User: The target is dynein light chain from Digenea: MDRSYGRALRSMNDRVNTCIVKCVDMSEEMQQEAIAVSTTALQEYNIEKDIAKYIKKEFDKQYGPPWHCIVGRNYGSYVTHEVNHFIYFYSGQTAILLFRSG
The starting binder is a nanobody: QVQLQESGGGLVQAGGSLRLSCAASERTDGIKAVGWFRQAPGREREFLAQIWLKIGYTYYAESVKDRTTISRDNAKNTVYLEMNNLNADDTGIYFCAAGERLFGFREERMNYWGQGTQVTVSS

A model of the two together, with the target as the first chain:
Amino acid sequence: MDRSYGRALRSMNDRVNTCIVKCVDMSEEMQQEAIAVSTTALQEYNIEKDIAKYIKKEFDKQYGPPWHCIVGRNYGSYVTHEVNHFIYFYSGQTAILLFRSG
Amino acid sequence: QVQLQESGGGLVQAGGSLRLSCAASERTDGIKAVGWFRQAPGREREFLAQIWLKIGYTYYAESVKDRTTISRDNAKNTVYLEMNNLNADDTGIYFCAAGERLFGFREERMNYWGQGTQVTVSS
């Protein structure tokens, strides 16, 4: 049942971006942290690799490595992840994949 | 060192509103998020709301999200909590807390705490 996919997070109304969770296996608290960290990274960096690096490093520090992050606009992905450590979401047209596996 | 001071507590009639302020004593460049917590008599401190200061993103505990607003005035280094439709269960000590990380929602993740302000809801 994936009917919750595509719903915008209402607390983002002070931002011009809309975040839409596409697929998730992650606690609600961690989901909100992923969105906050990613939104911060998108404001501070212009290059997708640097955005991904920032997000990955923040999650490594908070929850322990190894986290992986992919940032882009139009890509497919298929990964193996640890239970409760996966999120794939859009911020505007940017797709962010964040997961722990290793 | 950052010091936080809550204000705006006191006696409020049931059905009324509270409007609390959390002022920082100095520049908050290292502070990434501010949250509000409360502690009812005989109960554990509970999370209410958090704002991520740079991006303005807000998050609310499910139990209060429909009647609660957290906001910030950047010019005054102040964060506000408004809560409507108060009832006796909202009586307690309200704390603001600040974190140096973009992660939060739990009291052990906060680096600085205000001393708290009492809110008492009368029937």
């Amino acid at each position: 049942m994936d009917r919750s996919y595509g719903r915008a997070l209402r607390s983002m109304n002070d931002r011009v971006n809309t975040c839409i969770v596409k697929c998730v296996d992650m606690s609600e608290e961690m989901q909100q942290e992923a969105i906050a960290v990613s939104t911060t990274a998108l404001q501070e960096y212009n290059i997708e690799k640097d955005i991904a690096k920032y997000i990955k490093k923040e999650f490594d520090k908070q929850y322990g490595p190894p986290w992986h992050c992919i940032v882009g606009r139009n890509y497919g992905s298929y990964v193996t992840h640890e239970v409760n450590h996966f999120i794939y979401f859009y911020s505007g047209q940017t797709a962010i994949l964040l997961f722990r596996s290793g | 060192q950052v010091q936080l001071q809550e204000s705006g507590g006191g006696l409020v009639q049931a059905g009324g509103s509270l409007r609390l302020s959390c002022a920082a004593s100095e520049r908050t460049d290292g502070i990434k998020a501010v949250g509000w917590f409360r502690q009812a008599p005989g109960r554990e401190r509970e999370f209410l709301a958090q704002i991520w200061l740079k991006i303005g993103y807000t998050y609310y505990a499910e139990s209060v999200k429909d009647r609660t607003t957290i906001s910030r005035d950047n010019a005054k280094n102040t964060v506000y909590l408004e809560m409507n439709n108060l009832n006796a269960d909202d009586t307690g000590i309200y704390f603001c807390a600040a974190g140096e990380r973009l992660f939060g929602f739990r009291e052990e993740r906060m680096n600085y705490w205000g001393q708290g302000t009492q809110v008492t809801v009368s029937s």
Where do they meet?

Expert: The binder's CDR2 and CDR3 loops cover a mostly helical face of the target, where Ala36, Val37 and Phe59 offer nonpolar surface among acidic residues such as Glu29, Glu33 and Glu44. Target loop residues, including Ser11, border the site. Numbering is sequential along each chain. Every structure and binding effect here comes from computation, not experiment.

User: In the first round, does the binder gain or lose predicted affinity with Gly56Asp and Phe105Arg?

Expert: It loses a great deal, and no reliable pose emerges. Gly56 in CDR2 only grazes target Ser11 and Asp14, while Phe105 in CDR3 rests against target Glu29, Gln32 and Glu33. Arginine would match those glutamates in charge, but may be a poor replacement for a flat ring.

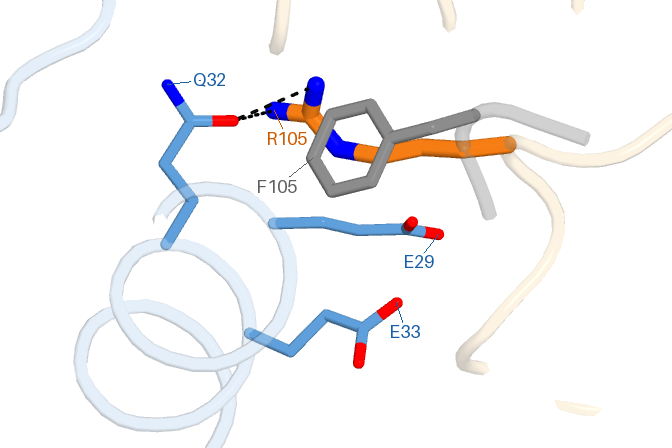
Phe105Arg near target Glu29, Gln32 and Glu33, with the old side chain gray, the new one orange and target residues blue. Only one of the repeated predictions is pictured each time, with dashes for its possible hydrogen bonds; only those that persist from model to model count as bonds in the text.

User: Should Phe103Ser with Phe105Leu and Arg106Asn be avoided?

Expert: Yes, predicted binding drops sharply, leaving no dependable pose. Binder Phe103 nestles among target Glu33, Val37, Glu58, Phe59, Gln62 and Tyr63, a space serine is too small to fill. The Phe105 ring and Arg106's salt bridge to target Glu29 go too, so the blame cannot be divided.

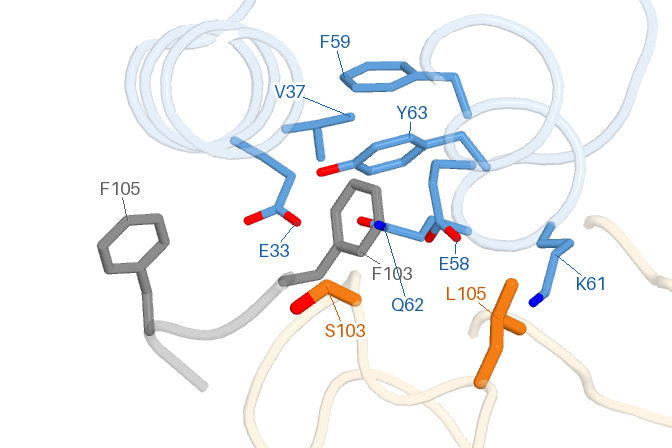
Phe103Ser and Phe105Leu, with target residues including Glu33, Val37, Phe59 and Tyr63.

User: How would you describe the impact of Phe103Tyr and Gly104Arg?

Expert: Strongly negative, most likely, and the binder cannot be placed with confidence. Tyrosine adds a hydroxyl to the enclosed ring at 103. Arginine adds bulk where the Gly104 backbone hydrogen-bonds to target Glu33. Either could crowd this part of CDR3.

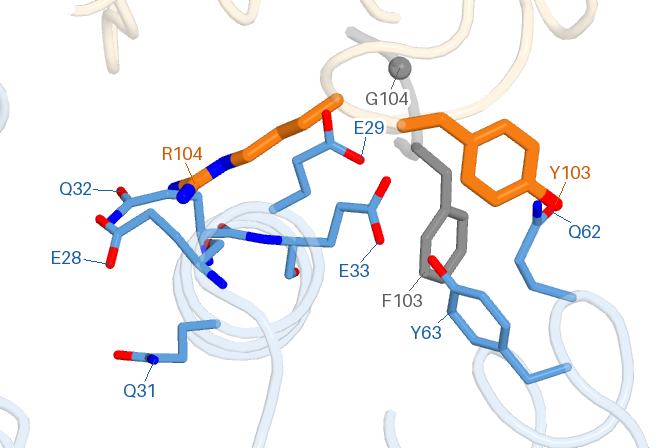
Phe103Tyr and Gly104Arg overlaid on the parent pose, near target Glu29, Glu33, Gln62 and Tyr63.

User: Would Tyr57Gln with Gly104Tyr make the binder better or worse?

Expert: Much worse, by prediction, with no trustworthy pose. Tyr57 in CDR2 lies against target Met12 and Ile35, nonpolar partners that glutamine probably covers less well. Position 104 again receives a large side chain, which may not fit beside target Glu33.

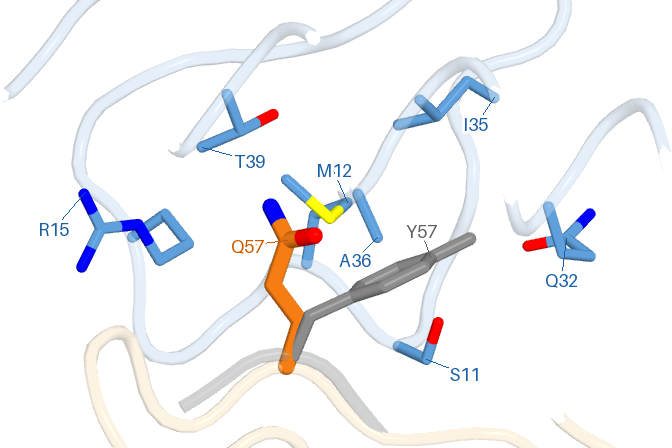
Tyr57Gln overlaid on the parent pose, near target Met12, Gln32 and Ile35.

User: Compared with the parent sequence, do Gly56Asp, Arg101Gly and Phe105Arg improve binding?

Expert: No, computed binding declines steeply and the pose is uncertain. Beyond the first round's changes, this removes Arg101's salt bridge to target Glu58 and its hydrogen bond to target Gln62. Since the other two already fare badly together, it says little about Arg101.

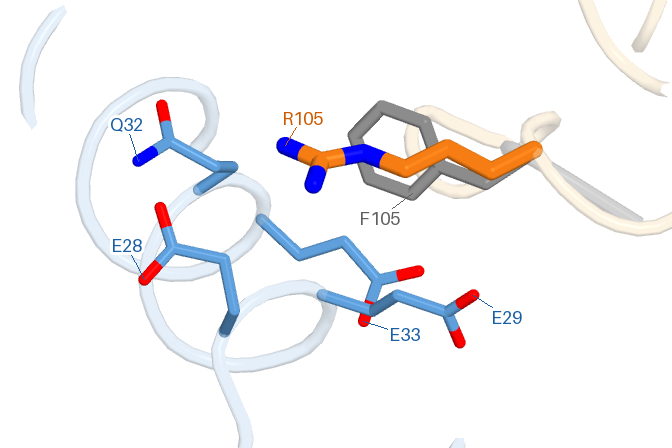
Phe105Arg overlaid on the parent pose, near target Glu29, Gln32 and Glu33.

User: Is affinity gained or lost with Tyr59Ile, Leu102Tyr and Phe105Asn?

Expert: Predicted affinity falls heavily, and no clear pose remains. Binder Tyr59 leans on target Gln32, and Leu102 on target Val37 and Thr40. The variant strips the rings from 59 and 105 and puts a bulkier one at 102, plausibly spoiling the fit in both loops.

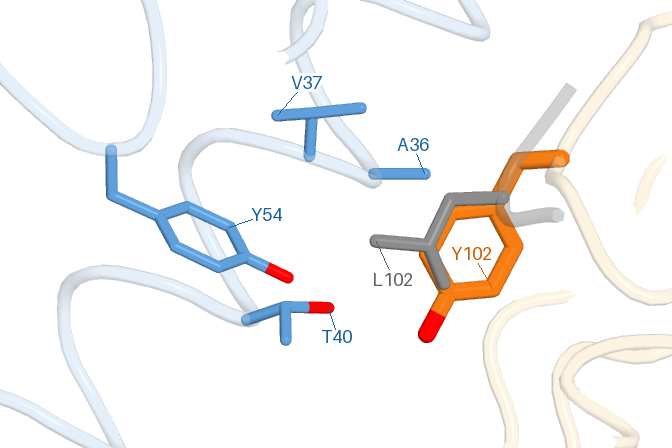
Leu102Tyr overlaid on the parent pose, near target Ala36, Val37, Thr40 and Tyr54.

User: Should a designer steer clear of Gly56Ser, Thr58Val and Gly104Ser?

Expert: Not necessarily; the prediction is about neutral, and the parent sequence stays. Ser56 and Val58 make no lasting target contact, so Thr58's backbone hydrogen bond to target Ser11 is gone. Ser104 only brushes target Glu29 and Glu33, without glycine's hydrogen bond. Both bonds appear dispensable, and 104 can evidently take a small side chain.

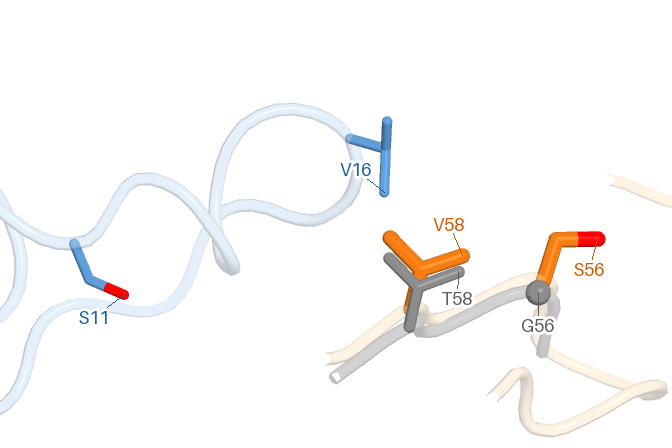
Thr58Val and Gly56Ser, with target Ser11 and Val16.

User: What impact do Leu102Val and Phe105Trp have?

Expert: Very negative, most likely, without a credible pose. Valine is shorter than leucine and may fall short of target Val37 and Thr40. Tryptophan may be too broad for Phe105's place against target Gln32 and Glu33. Keeping the chemical class is not enough for this pair.

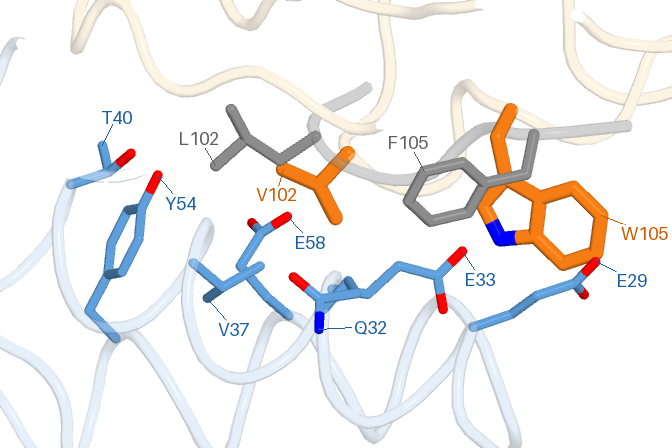
Leu102Val and Phe105Trp overlaid on the parent pose, near target Gln32, Glu33, Val37 and Thr40.

User: Would Ile55Leu and Tyr57Phe make it better or worse?

Expert: Far worse in the model, which settles on no firm pose. Binder Ile55 sits on target Ala36, Thr39 and Thr40, and leucine branches differently. Phenylalanine keeps the ring that meets target Met12 and Ile35 but lacks the hydroxyl. These contacts do not readily explain so large a loss.

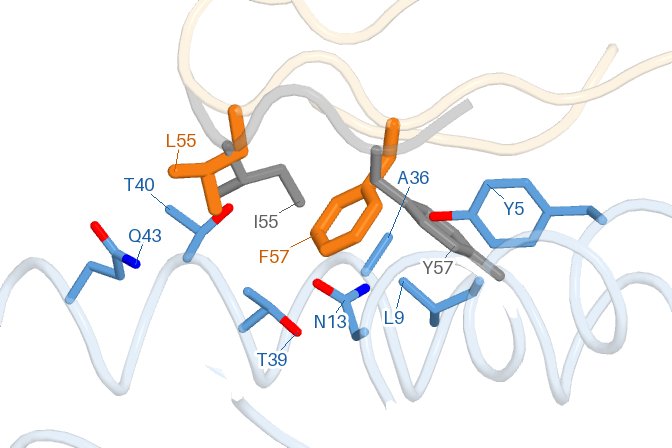
Ile55Leu and Tyr57Phe, with target residues including Ala36, Thr39 and Thr40.

User: Does binding improve over the parent sequence with Trp52Tyr and Met110Tyr?

Expert: Yes, predicted binding improves, and this becomes the parent sequence. Tyr52 in CDR2 covers target Ala36 as tryptophan does, so a smaller ring seems sufficient. Position 110 in CDR3 has no stable target contact before or after, and binder Arg109 loses its salt bridge to target Glu33. The contacts leave the gain unexplained.

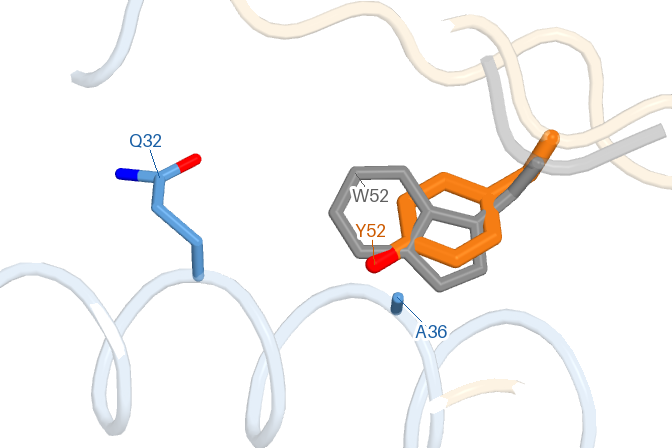
Trp52Tyr, with target Gln32 and Ala36.

User: Does that parent gain or lose affinity with Gly104Ser, Phe105Ile and Glu108Ser?

Expert: It is predicted to lose much of it, with no convincing pose. Serine at 104 is tolerated in an earlier round, and binder Glu108 has no steady target partner. Suspicion therefore falls on Phe105Ile, which replaces a flat ring against target Glu29, Gln32 and Glu33 with a branched chain.

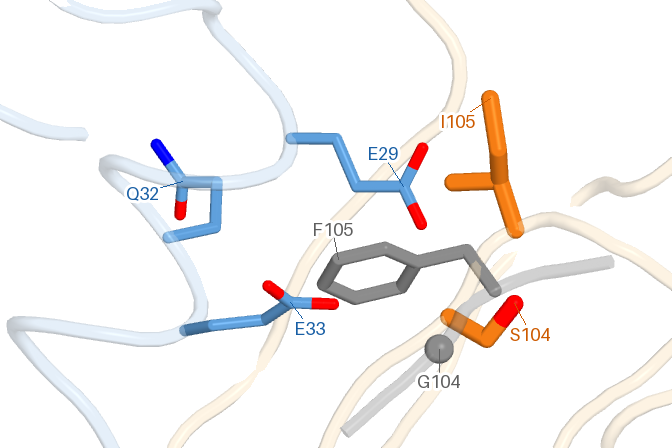
Phe105Ile and Gly104Ser overlaid on the parent pose, near target Glu29, Gln32 and Glu33.

User: Are Tyr59Leu, Leu102Thr and Arg109Lys best avoided?

Expert: As a set, yes; modelled binding plunges and the pose is unresolved. Binder Arg109 only skims target Gln62 here, and lysine keeps its charge. Likelier causes are the lost ring against target Gln32 and the shorter, more polar threonine facing target Val37 and Thr40.

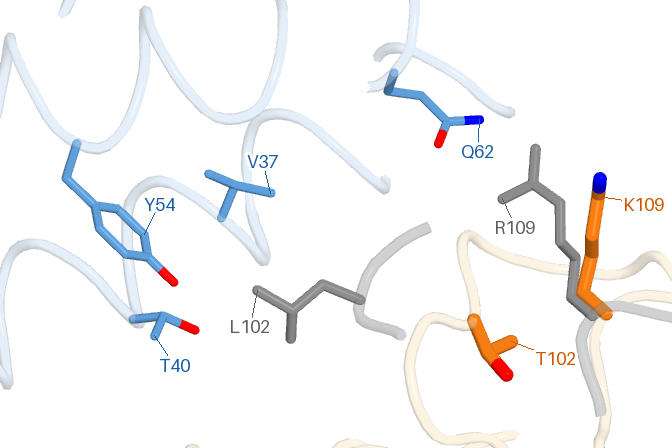
Leu102Thr and Arg109Lys overlaid on the parent pose, near target Val37, Thr40 and Gln62.

User: How would you describe the impact of Gly56Asp and Phe105Arg on the current parent sequence?

Expert: Severely negative, most likely, again with no reliable pose. Gly56 now has no steady target contact to lose, whereas Phe105 still lies across target Glu29, Gln32 and Glu33. The tyrosines at 52 and 110 do not rescue this pair.

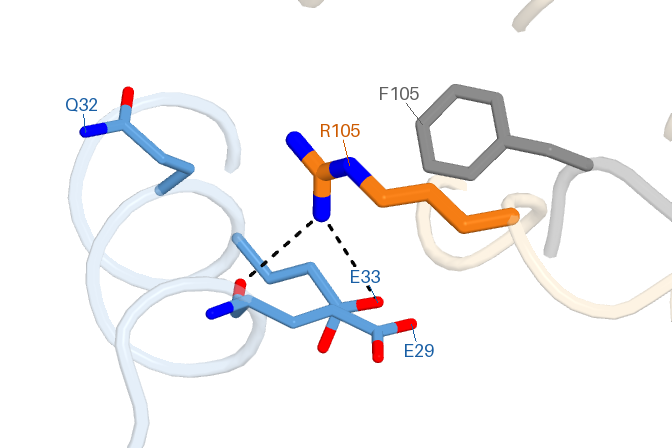
Phe105Arg, with target Glu29, Gln32 and Glu33.

User: Would Ala33Val, Gly56Asp and Asn111Asp make the binder better or worse?

Expert: Much better, by prediction, and all three carry forward. Asp56 now presses against target Arg15 and forms a salt bridge with it. Binder positions 33 in CDR1 and 111 in CDR3 have no steady target contact before or after. Elsewhere, Arg109 regains its salt bridge to target Glu33 and hydrogen-bonds to target Tyr63, while Gly104 loses its backbone bond.

The new charge pair is a plausible contributor, though no substitution is isolated. The result also suggests that Phe105Arg is the harmful partner in the earlier Asp56 variants.

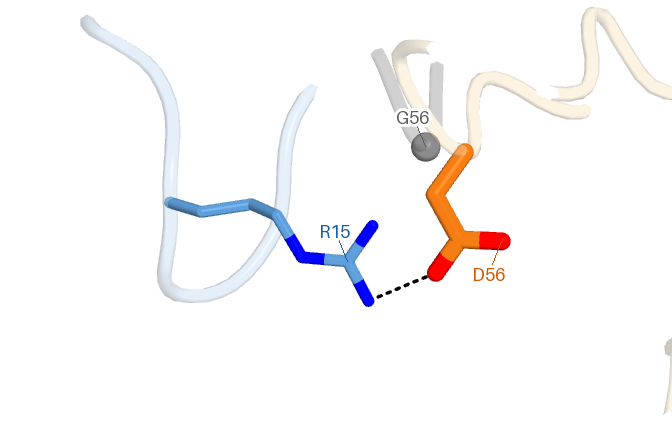
Gly56Asp, with target Arg15.

User: Against this new parent sequence, do Lys54Asn and Phe103Lys improve binding?

Expert: No, expected binding declines drastically, and no pose is secure. Asparagine cannot keep binder Lys54's salt bridge to target Glu44. Lysine at 103 could complement nearby glutamates, but it brings a charge to where a ring meets target Val37, Phe59 and Tyr63, which is probably costly.

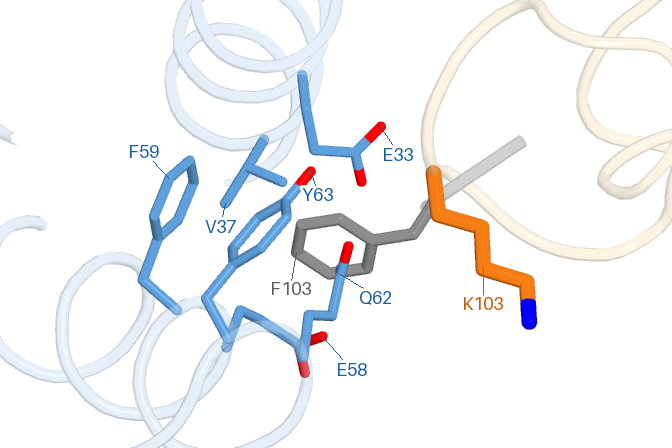
Phe103Lys, with target residues including Glu33, Val37, Phe59 and Tyr63.

User: Is affinity gained or lost with Lys54Phe, Tyr59Glu and Leu102Phe?

Expert: The model predicts a large loss and offers no dependable pose. The salt bridge to target Glu44 is again removed. Glutamate replaces the ring on target Gln32, bringing negative charge to an acidic helix, and phenylalanine may overfill leucine's spot on target Val37 and Thr40.

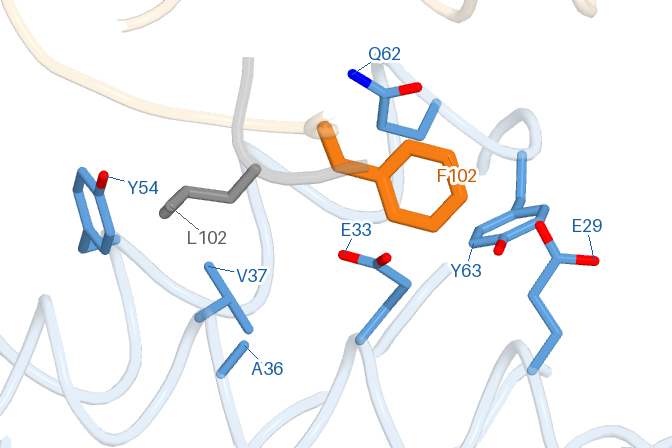
Leu102Phe, with target residues including Ala36, Val37 and Tyr54.

User: Should Tyr57Phe with Phe103Asp be avoided?

Expert: Yes, predicted binding drops a long way, with no trustworthy pose. In this parent, Tyr57 touches target Ser11, Ile35 and Ala36 and hydrogen-bonds to target Gln32, a bond phenylalanine's side chain cannot make. Aspartate at 103 gives up the ring's packing and may be repelled by target Glu33 and Glu58.

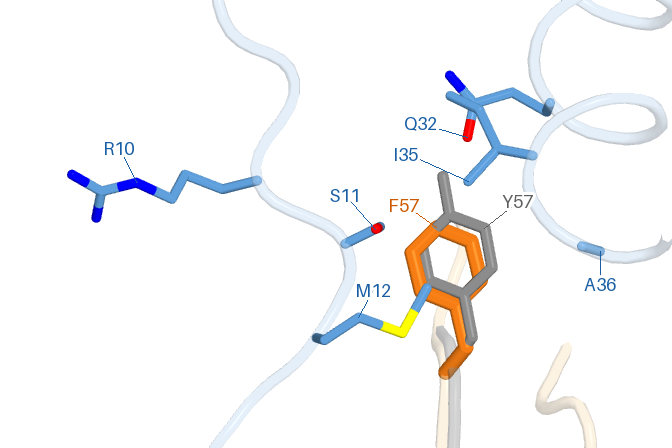
Tyr57Phe overlaid on the parent pose, near target Ser11, Gln32, Ile35 and Ala36.

User: Which design comes out best?

Expert: The one carrying Ala33Val, Trp52Tyr, Gly56Asp, Met110Tyr and Asn111Asp. It has a confidently modelled interface and is predicted to bind far better than the starting nanobody.

Its sequence is: QVQLQESGGGLVQAGGSLRLSCAASERTDGIKVVGWFRQAPGREREFLAQIYLKIDYTYYAESVKDRTTISRDNAKNTVYLEMNNLNADDTGIYFCAAGERLFGFREERYDYWGQGTQVTVSS

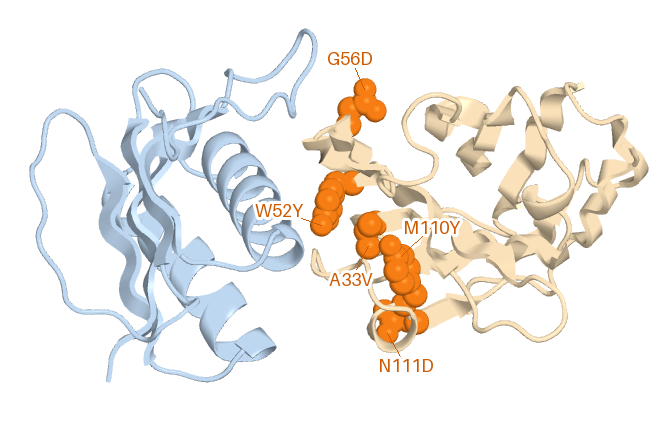
The whole final complex, with the target pale blue, the binder pale orange and side chains that differ from the start as orange spheres.

User: What does this target want from a binder?

Expert: The predictions favor closely fitted packing in the middle of the site. In CDR3, that means Phe103 among target Val37, Phe59 and Tyr63, Phe105 across target Glu29, Gln32 and Glu33, and Leu102 on target Val37 and Thr40. In CDR2, Tyr52 and Ile55 cover target Ala36, while Tyr57 and Tyr59 engage target Gln32.

Around that core, they favor complementary charges: binder Lys54 with target Glu44, Asp56 with target Arg15, and Arg109 with target Glu33. Binder Arg101 keeps its hydrogen bond to target Gln62 but ends up close to the like-charged target Lys61, so its value is less clear.

They disfavor replacing either CDR3 phenylalanine, even with a charge that suits nearby glutamates, as well as resizing Leu102, putting bulk at 104, or giving up Lys54 or the tyrosines at 57 and 59. Because every variant combines substitutions, these preferences for individual positions remain inferences.